# Side-chain swaps in a minibinder for a Holliday junction resolvase

The target is the Holliday junction resolvase of a Candidatus Pacearchaeota archaeon.

Target sequence: MIIHLGHLPDRDLSPNKRLHHMKLYKAKDAAKELAIAKIREQGRPKQPLDWAHIAITWVAKDKRRRDIDNLMASMKPYLDALVAEGVIADDSADHVTYSLRYERGTQEDTIIEINEEGRG

Starting binder sequence: SDSLFEFVLNLARRSGSSRLAELALMLYRMRRAIESGEDSVTVNFSGAVFEAFDRAAEEMEEEEEES

In silico complex, binder last:
């Protein structure tokens, strides 16, 4: 299963920003809602996966320094969306492993690939 | 410091946690690759390391709110 979010995570997700609680909540909620919409467009498996390897790729246009903190912080809203939509049954430590990739490209994107193979 | 990497590094030093030390190294490697203009970088990590990240990010958010 592969999901394209169409942009990089919102900078307001960074844990080191001094944001009003409502702005942070809105940023987290918006990230989760976008992921839910993209999961529904793609279609979900008939049964939630009991174990998954989750590969996230951030594709950046190459002009700006990127804040790794907001890229990392965006993962939890996306994982919550996967659980909420029944793609994976559980995102606790024993149910998931991760690959995280940053690369340069011509169009910004966040790509989430969910695989059940490669359980280690 | 005001970055998650430096927050995690300091927390690893205070706690002696090897999990947090692993996370700090991972964050450092990604940050160096991005800042140096490399075409790509990939890191792999367990669910347990991600749980440590998630807790560290929450603690950092709480400390920023209190300051």
């Amino acid at each position: 299963m592969i999901i394209h979010l169409g942009h990089l995570p919102d900078r307001d997700l960074s844990p080191n920003k001094r944001l009003h609680h409502m702005k942070l909540y809105k940023a987290k909620d918006a990230a989760k809602e976008l992921a839910i919409a993209k999961i529904r467009e793609q279609g979900r498996p008939k049964q939630p996966l009991d174990w998954a390897h989750i590969a996230i790729t951030w594709v950046a246009k190459d002009k700006r320094r990127r804040d790794i903190d907001n890229l990392m912080a965006s993962m939890k809203p996306y994982l919550d969306a996967l659980v909420a939509e029944g793609v994976i049954a559980d995102d606790s430590a024993d149910h998931v492993t991760y690959s995280l990739r940053y690369e340069r490209g011509t169009q910004e994107d966040t790509i989430i690939e969910i695989n059940e193979e490669g359980r280690g | 410091s005001d970055s998650l990497f430096e927050f995690v590094l300091n927390l690893a030093r205070r706690s002696g946690s090897s999990r947090l030390a692993e996370l700090a190294l991972m964050l450092y490697r990604m940050r160096r690759a991005i800042e140096s203009g490399e075409d790509s970088v990939t890191v792999n990590f367990s669910g347990a390391v991600f749980e440590a990240f998630d807790r560290a990010a929450e603690e950092m958010e709480e400390e920023e709110e209190e300051s």

All structures and binding outcomes here are computed predictions, and none has been checked by experiment.

## F53L, D54M and S67Q

With F53L, D54M and S67Q, predicted affinity falls below that of the reference, the best binder so far, which for now remains the starting design. In the binder's third helix, F53 covers target M72 and A73, whereas the smaller leucine reaches only M72. M54 gains contact with target A73 and K76, and Q67, like the serine, only brushes target R18. Losing the ring may be costly, but this mutant cannot separate the swaps.

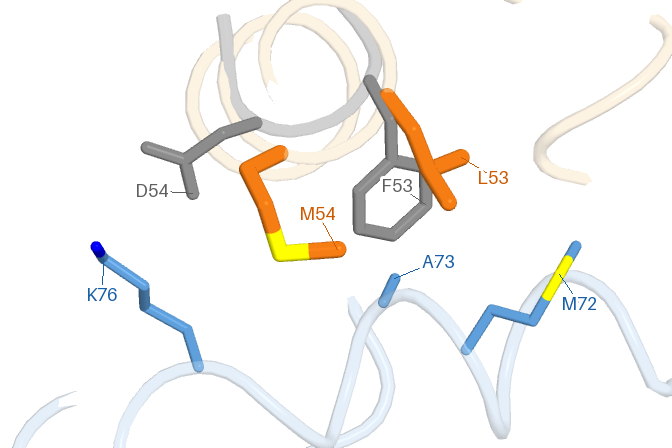
Binder swaps D54M and F53L beside target M72, A73 and K76, with old side chains gray, new ones orange and target residues blue. Throughout, dashed lines are the polar contacts of just the one model drawn; some don't hold up in repeat predictions, and the text doesn't count them.

## F50W

Predicted affinity falls with F50W alone. Binder F50, on the third helix, nestles among target M75, K76, L79 and Y98. Tryptophan keeps L79 and Y98 but trades the others for I56, M72 and L100, while binder N44 loses its hydrogen bond to target S99. The larger ring probably seats differently and disturbs the neighbouring binder strand.

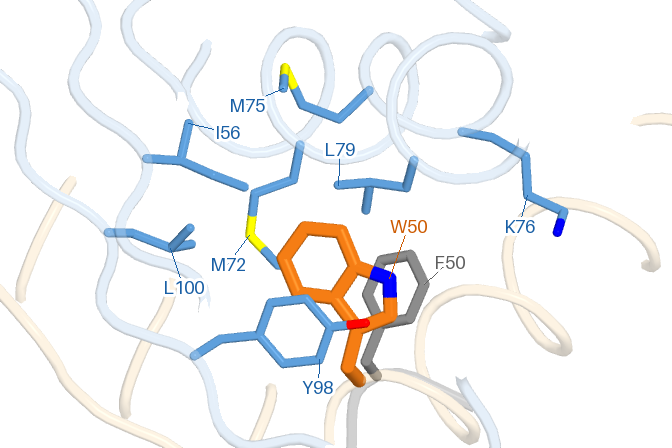
F50W among target I56, M72, M75, K76, L79, Y98 and L100.

## I34V, M60A and E64I

Together, I34V, M60A and E64I leave predicted affinity about level, so the reference stands. On the binder's second helix, V34 keeps target Y102 but loses R66. A60 gives up the methionine's contacts with target P15 and N16, and I64 replaces a salt bridge to target R18 with nonpolar contact. New packing elsewhere, including binder F7 against target P15, may offset the losses.

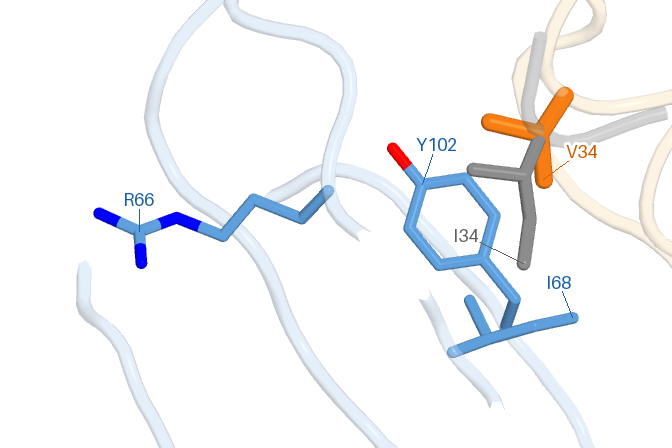
I34V near target R66, I68 and Y102.

## L4I

L4I makes no appreciable difference to predicted affinity and is not kept. In the binder's first helix, either side chain lies against target P15 and D69, with a backbone hydrogen bond to D69. Isoleucine also reaches target M72, but these similarly sized hydrophobic residues seem interchangeable here.

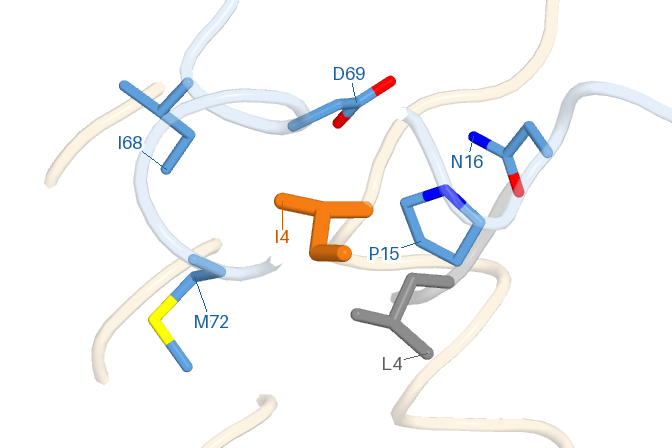
L4I with target P15, N16, I68, D69 and M72.

## D2A, F5K, E35Y and A48M

Combining D2A, F5K, E35Y and A48M makes predicted affinity fall sharply. Near the binder's N-terminus, the backbone hydrogen bond from position 2 to target N16 disappears, and the one to target D69 shifts from L4 to K5. Y35 and M48 settle against target R65 and A93, which their predecessors only grazed. Replacing F5 with a charged residue might weaken the binder's own core, though the contacts identify no single cause.

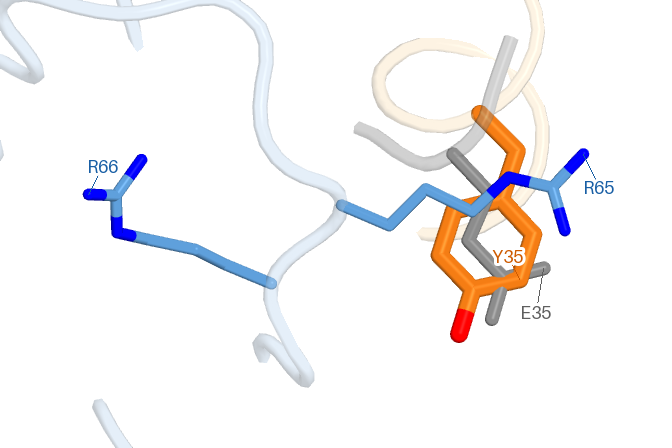
E35Y beside target R65 and R66.

## E51A

Predicted affinity holds steady with E51A, and the reference is unchanged. Binder E51, in the third helix, rests against target A93 and hydrogen-bonds to its backbone. Alanine does neither, which suggests that this bond adds little, perhaps because water can satisfy the same groups.

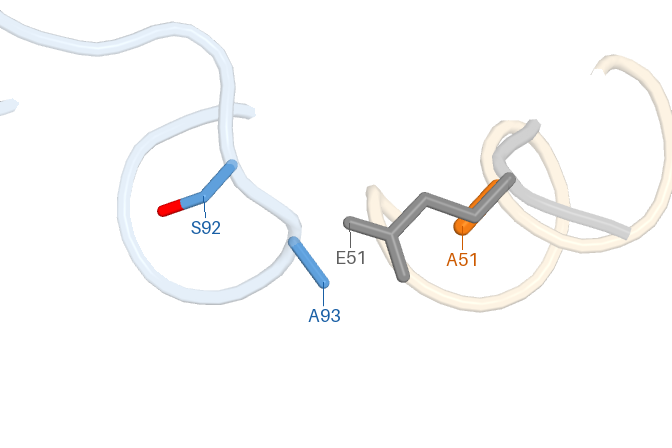
E51A next to target S92 and A93.

## L23G, D39P, V41I and F50M

The mutant carrying L23G, D39P, V41I and F50M shows a large fall in predicted affinity. Binder D39 and V41 pair through their backbones with target R104 and Y102, joining the binder's strand to the target's sheet. Both links vanish, and proline notably has no amide hydrogen to donate. M50 retains target Y98 and gains M72 but loses M75, K76 and L79. Position 23 has no steady target contact either way, although glycine could destabilize its helix. Any of these may contribute.

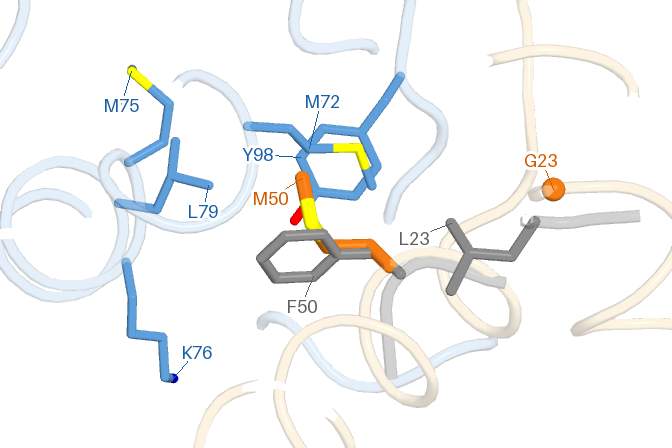
F50M and L23G, with target M72, M75, K76, L79 and Y98.

## F50N

On its own, F50N causes predicted affinity to fall steeply. The complex can no longer be modelled with confidence, so the new contacts are unknown. A small polar amide is presumably a poor substitute for the binder's phenyl ring in the largely hydrophobic pocket around target M75, L79 and Y98.

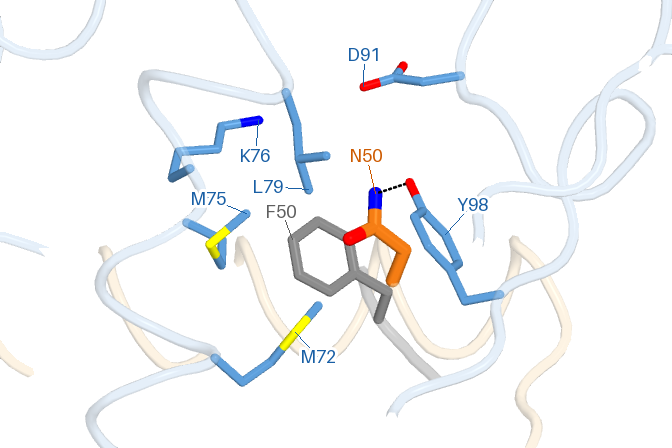
F50N with target M72, M75, K76, L79, D91 and Y98.

## R31K, F45M, E51N and E64L

Predicted affinity rises with R31K, F45M, E51N and E64L, and this mutant becomes the reference. On the binder's strand, M45 keeps the backbone pairing with target Y98 and the contact with L100, while its side chain leaves M75 and Y98 for M72. Binder V43 now meets target L100 too. L64 exchanges the salt bridge to target R18 for packing against N16 and R18. N51 lets go of target A93, and K31, like the arginine, only skims target I68. Flexible methionine may let the strand settle better, but no swap is isolated.

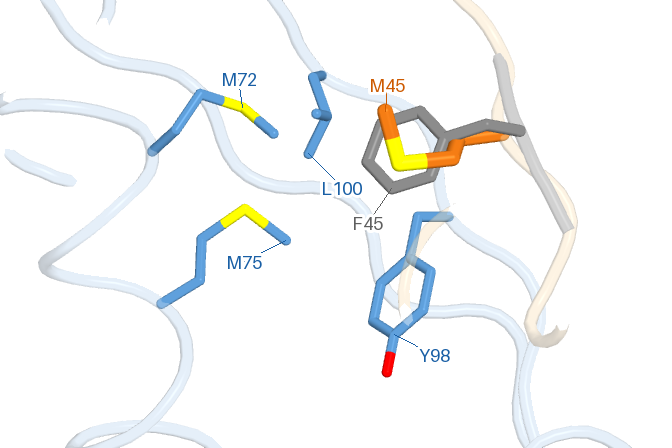
F45M among target M72, M75, Y98 and L100.

## D2E, R32D, V43I and F50Q

A large fall in predicted affinity follows D2E, R32D, V43I and F50Q. Binder Q50 still touches target M75 and Y98 but no longer L79. E2 loses the backbone hydrogen bond to target N16, I43 preserves the valine's contacts, and position 32 has no steady target partner before or after. Given the F50N result, polar glutamine in the pocket is the likeliest cause.

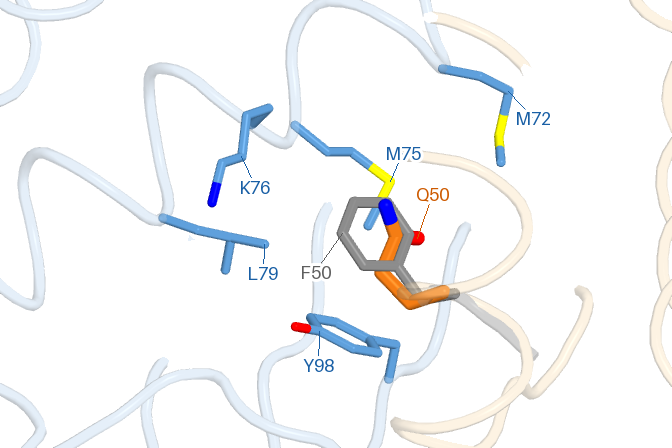
F50Q with target M72, M75, K76, L79 and Y98.

## S40F, V43L and L64M

S40F, V43L and L64M together see predicted affinity fall. On the binder's strand, F40 lies against target R101 but cannot make the serine's hydrogen bond, and binder T42 loses its hold on R101 as well. L43 keeps its backbone pairing with target L100 but not its side-chain packing. M64 meets the same residues as leucine, so a poorer fit along the strand is the more plausible explanation.

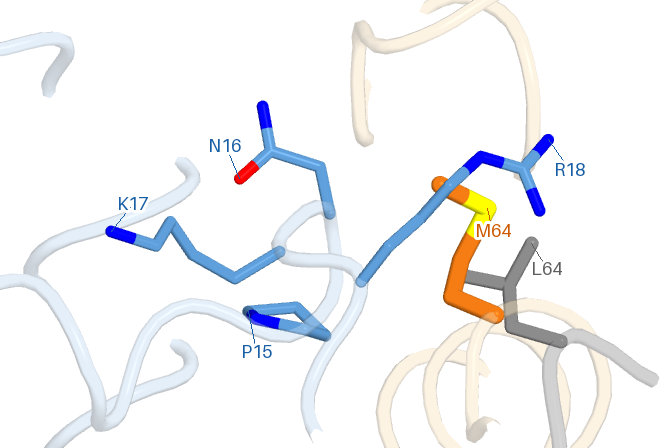
L64M near target P15, N16, K17 and R18.

## D2E, S40A and S67Q

With D2E, S40A and S67Q, predicted affinity is essentially unmoved, and none is carried forward. Binder E2 again loses the bond to target N16, and A40 drops the hydrogen bond to target R101 while staying against E103. At the binder's C-terminus, Q67 gains a hydrogen bond to target R18. These polar contacts may be minor, or their changes may cancel.

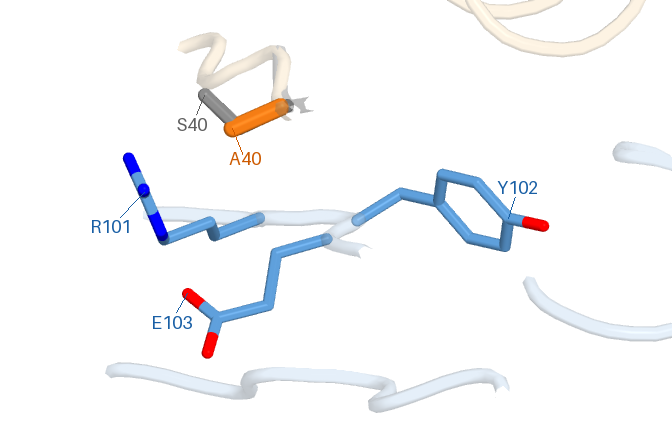
S40A beside target R101, Y102 and E103.

## D54M

Predicted affinity rises when D54M is made alone, giving a new reference. The aspartate in the binder's third helix hardly reaches target K76, whereas methionine lies against both K76 and A73. Its long nonpolar chain probably suits the alanine methyl and the hydrocarbon stem of the lysine. Binder K31 also gains a salt bridge to target D69. The same swap appeared in the first mutant, so its companions or the earlier background may have masked a benefit there.

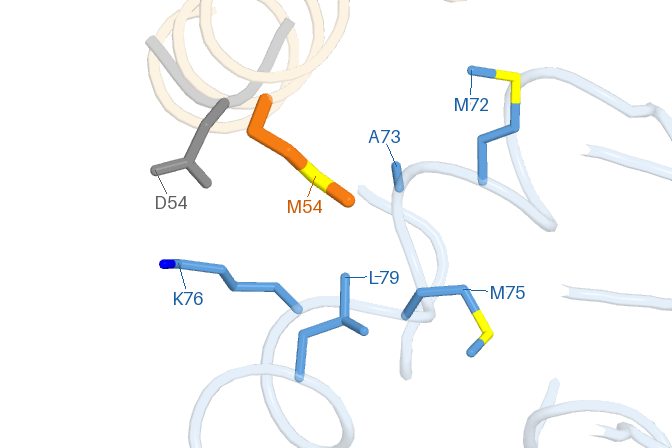
D54M with target M72, A73, M75, K76 and L79.

## L4Y, L27V and I34Y

Introducing L4Y, L27V and I34Y makes predicted affinity fall a long way. Binder Y4 adds contacts with target P15 and A73 and a backbone hydrogen bond to D69. Y34 adds hydrogen bonds to target Y102 and the backbone of R64 and R66. V27 still touches target M72, while binder M54 loses target K76. These mostly richer contacts do not explain the result, though bulky rings or a smaller residue at 27 might strain the binder's fold.

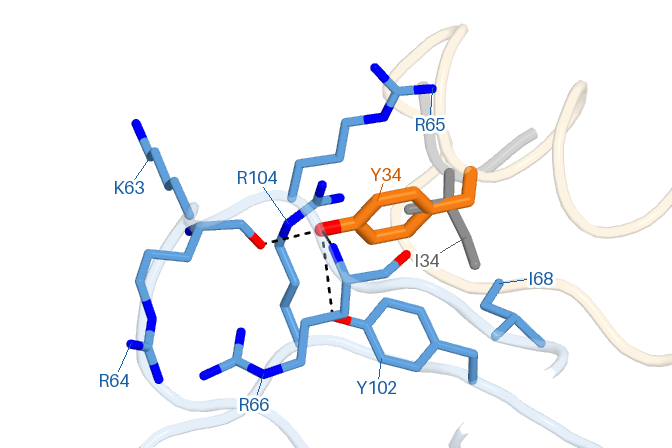
I34Y among target K63, R64, R65, R66, I68, Y102 and R104.

## M26K, A57V and M60Y

M26K, A57V and M60Y bring a rise in predicted affinity, and all pass into the reference. Along the binder's third helix, position 57 shifts from target P15 to A73, which binder M54 relinquishes. Y60 meets target P15, whereas the methionine touched N16. Position 26 has no steady target contact in either form. Aromatic rings often pack well against proline, which may help here, but the gain belongs to the set.

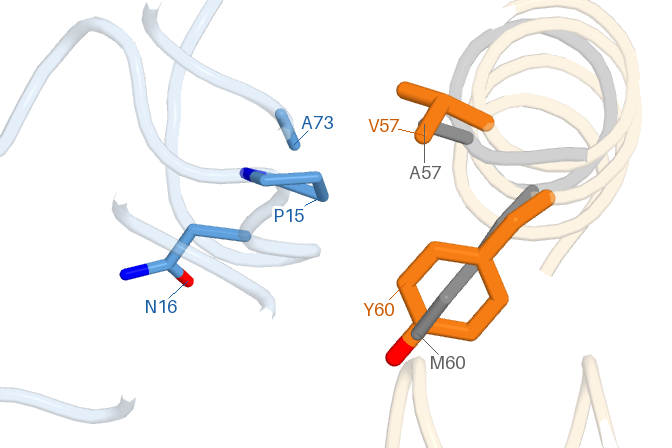
A57V and M60Y near target P15, N16 and A73.

## V8I

Predicted affinity stays about where it was with V8I, so the reference is retained. Neither side chain at this site in the binder's first helix makes steady contact with the target. Binder L27 loses contact with target D69, apparently at little cost.

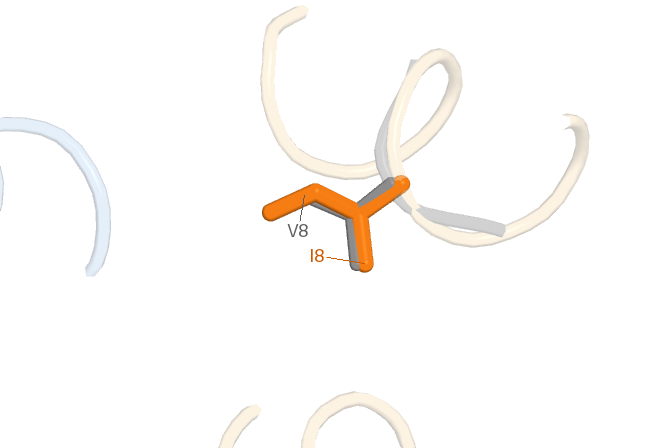
V8I, with no target residue close enough to be drawn.

## The final design

The best design carries M26K, R31K, F45M, E51N, D54M, A57V, M60Y and E64L. Its interface is modelled with confidence, and its predicted affinity is far above that of the starting binder.

Final binder sequence: SDSLFEFVLNLARRSGSSRLAELALKLYRMKRAIESGEDSVTVNMSGAVFNAFMRAVEEYEEELEES

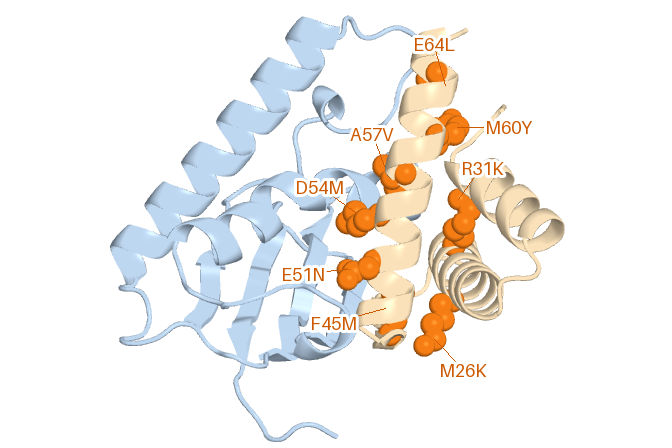
The whole final complex, with the target pale blue, the binder pale orange and side chains that differ from the start as orange spheres.

## What this target wants from a binder

The predictions favor a binder strand that extends the target's sheet, with binder positions 39, 41, 43, 45 and 47 pairing through their backbones with target R104, Y102, L100, Y98 and V96. Beside it, they favor phenylalanine at binder position 50, against target M72, L79, Y98 and L100. Tryptophan and asparagine each lower predicted affinity there, as do the combinations containing methionine or glutamine.

Around this anchor, the favored side chains are mostly hydrophobic. Binder L27, M30, V43, M45, F53 and V57 cover target I68, M72, A73 and L100, while Y60 and L64 cover the loop at target P15. Methionine is preferred to aspartate at binder position 54, although its contacts fade in the final model. Salt bridges join binder K31 to target D67 and D69, and binder E61 to target K28, but their individual worth is untested.

Binder positions 4 and 8 accept isoleucine, and 51 accepts alanine. The predictions argue most clearly against a polar or oversized residue at 50. More tentatively, since these swaps came in groups, they discourage proline at 39, glycine at 23, lysine at 5, and bulky rings at 4, 34 and 40.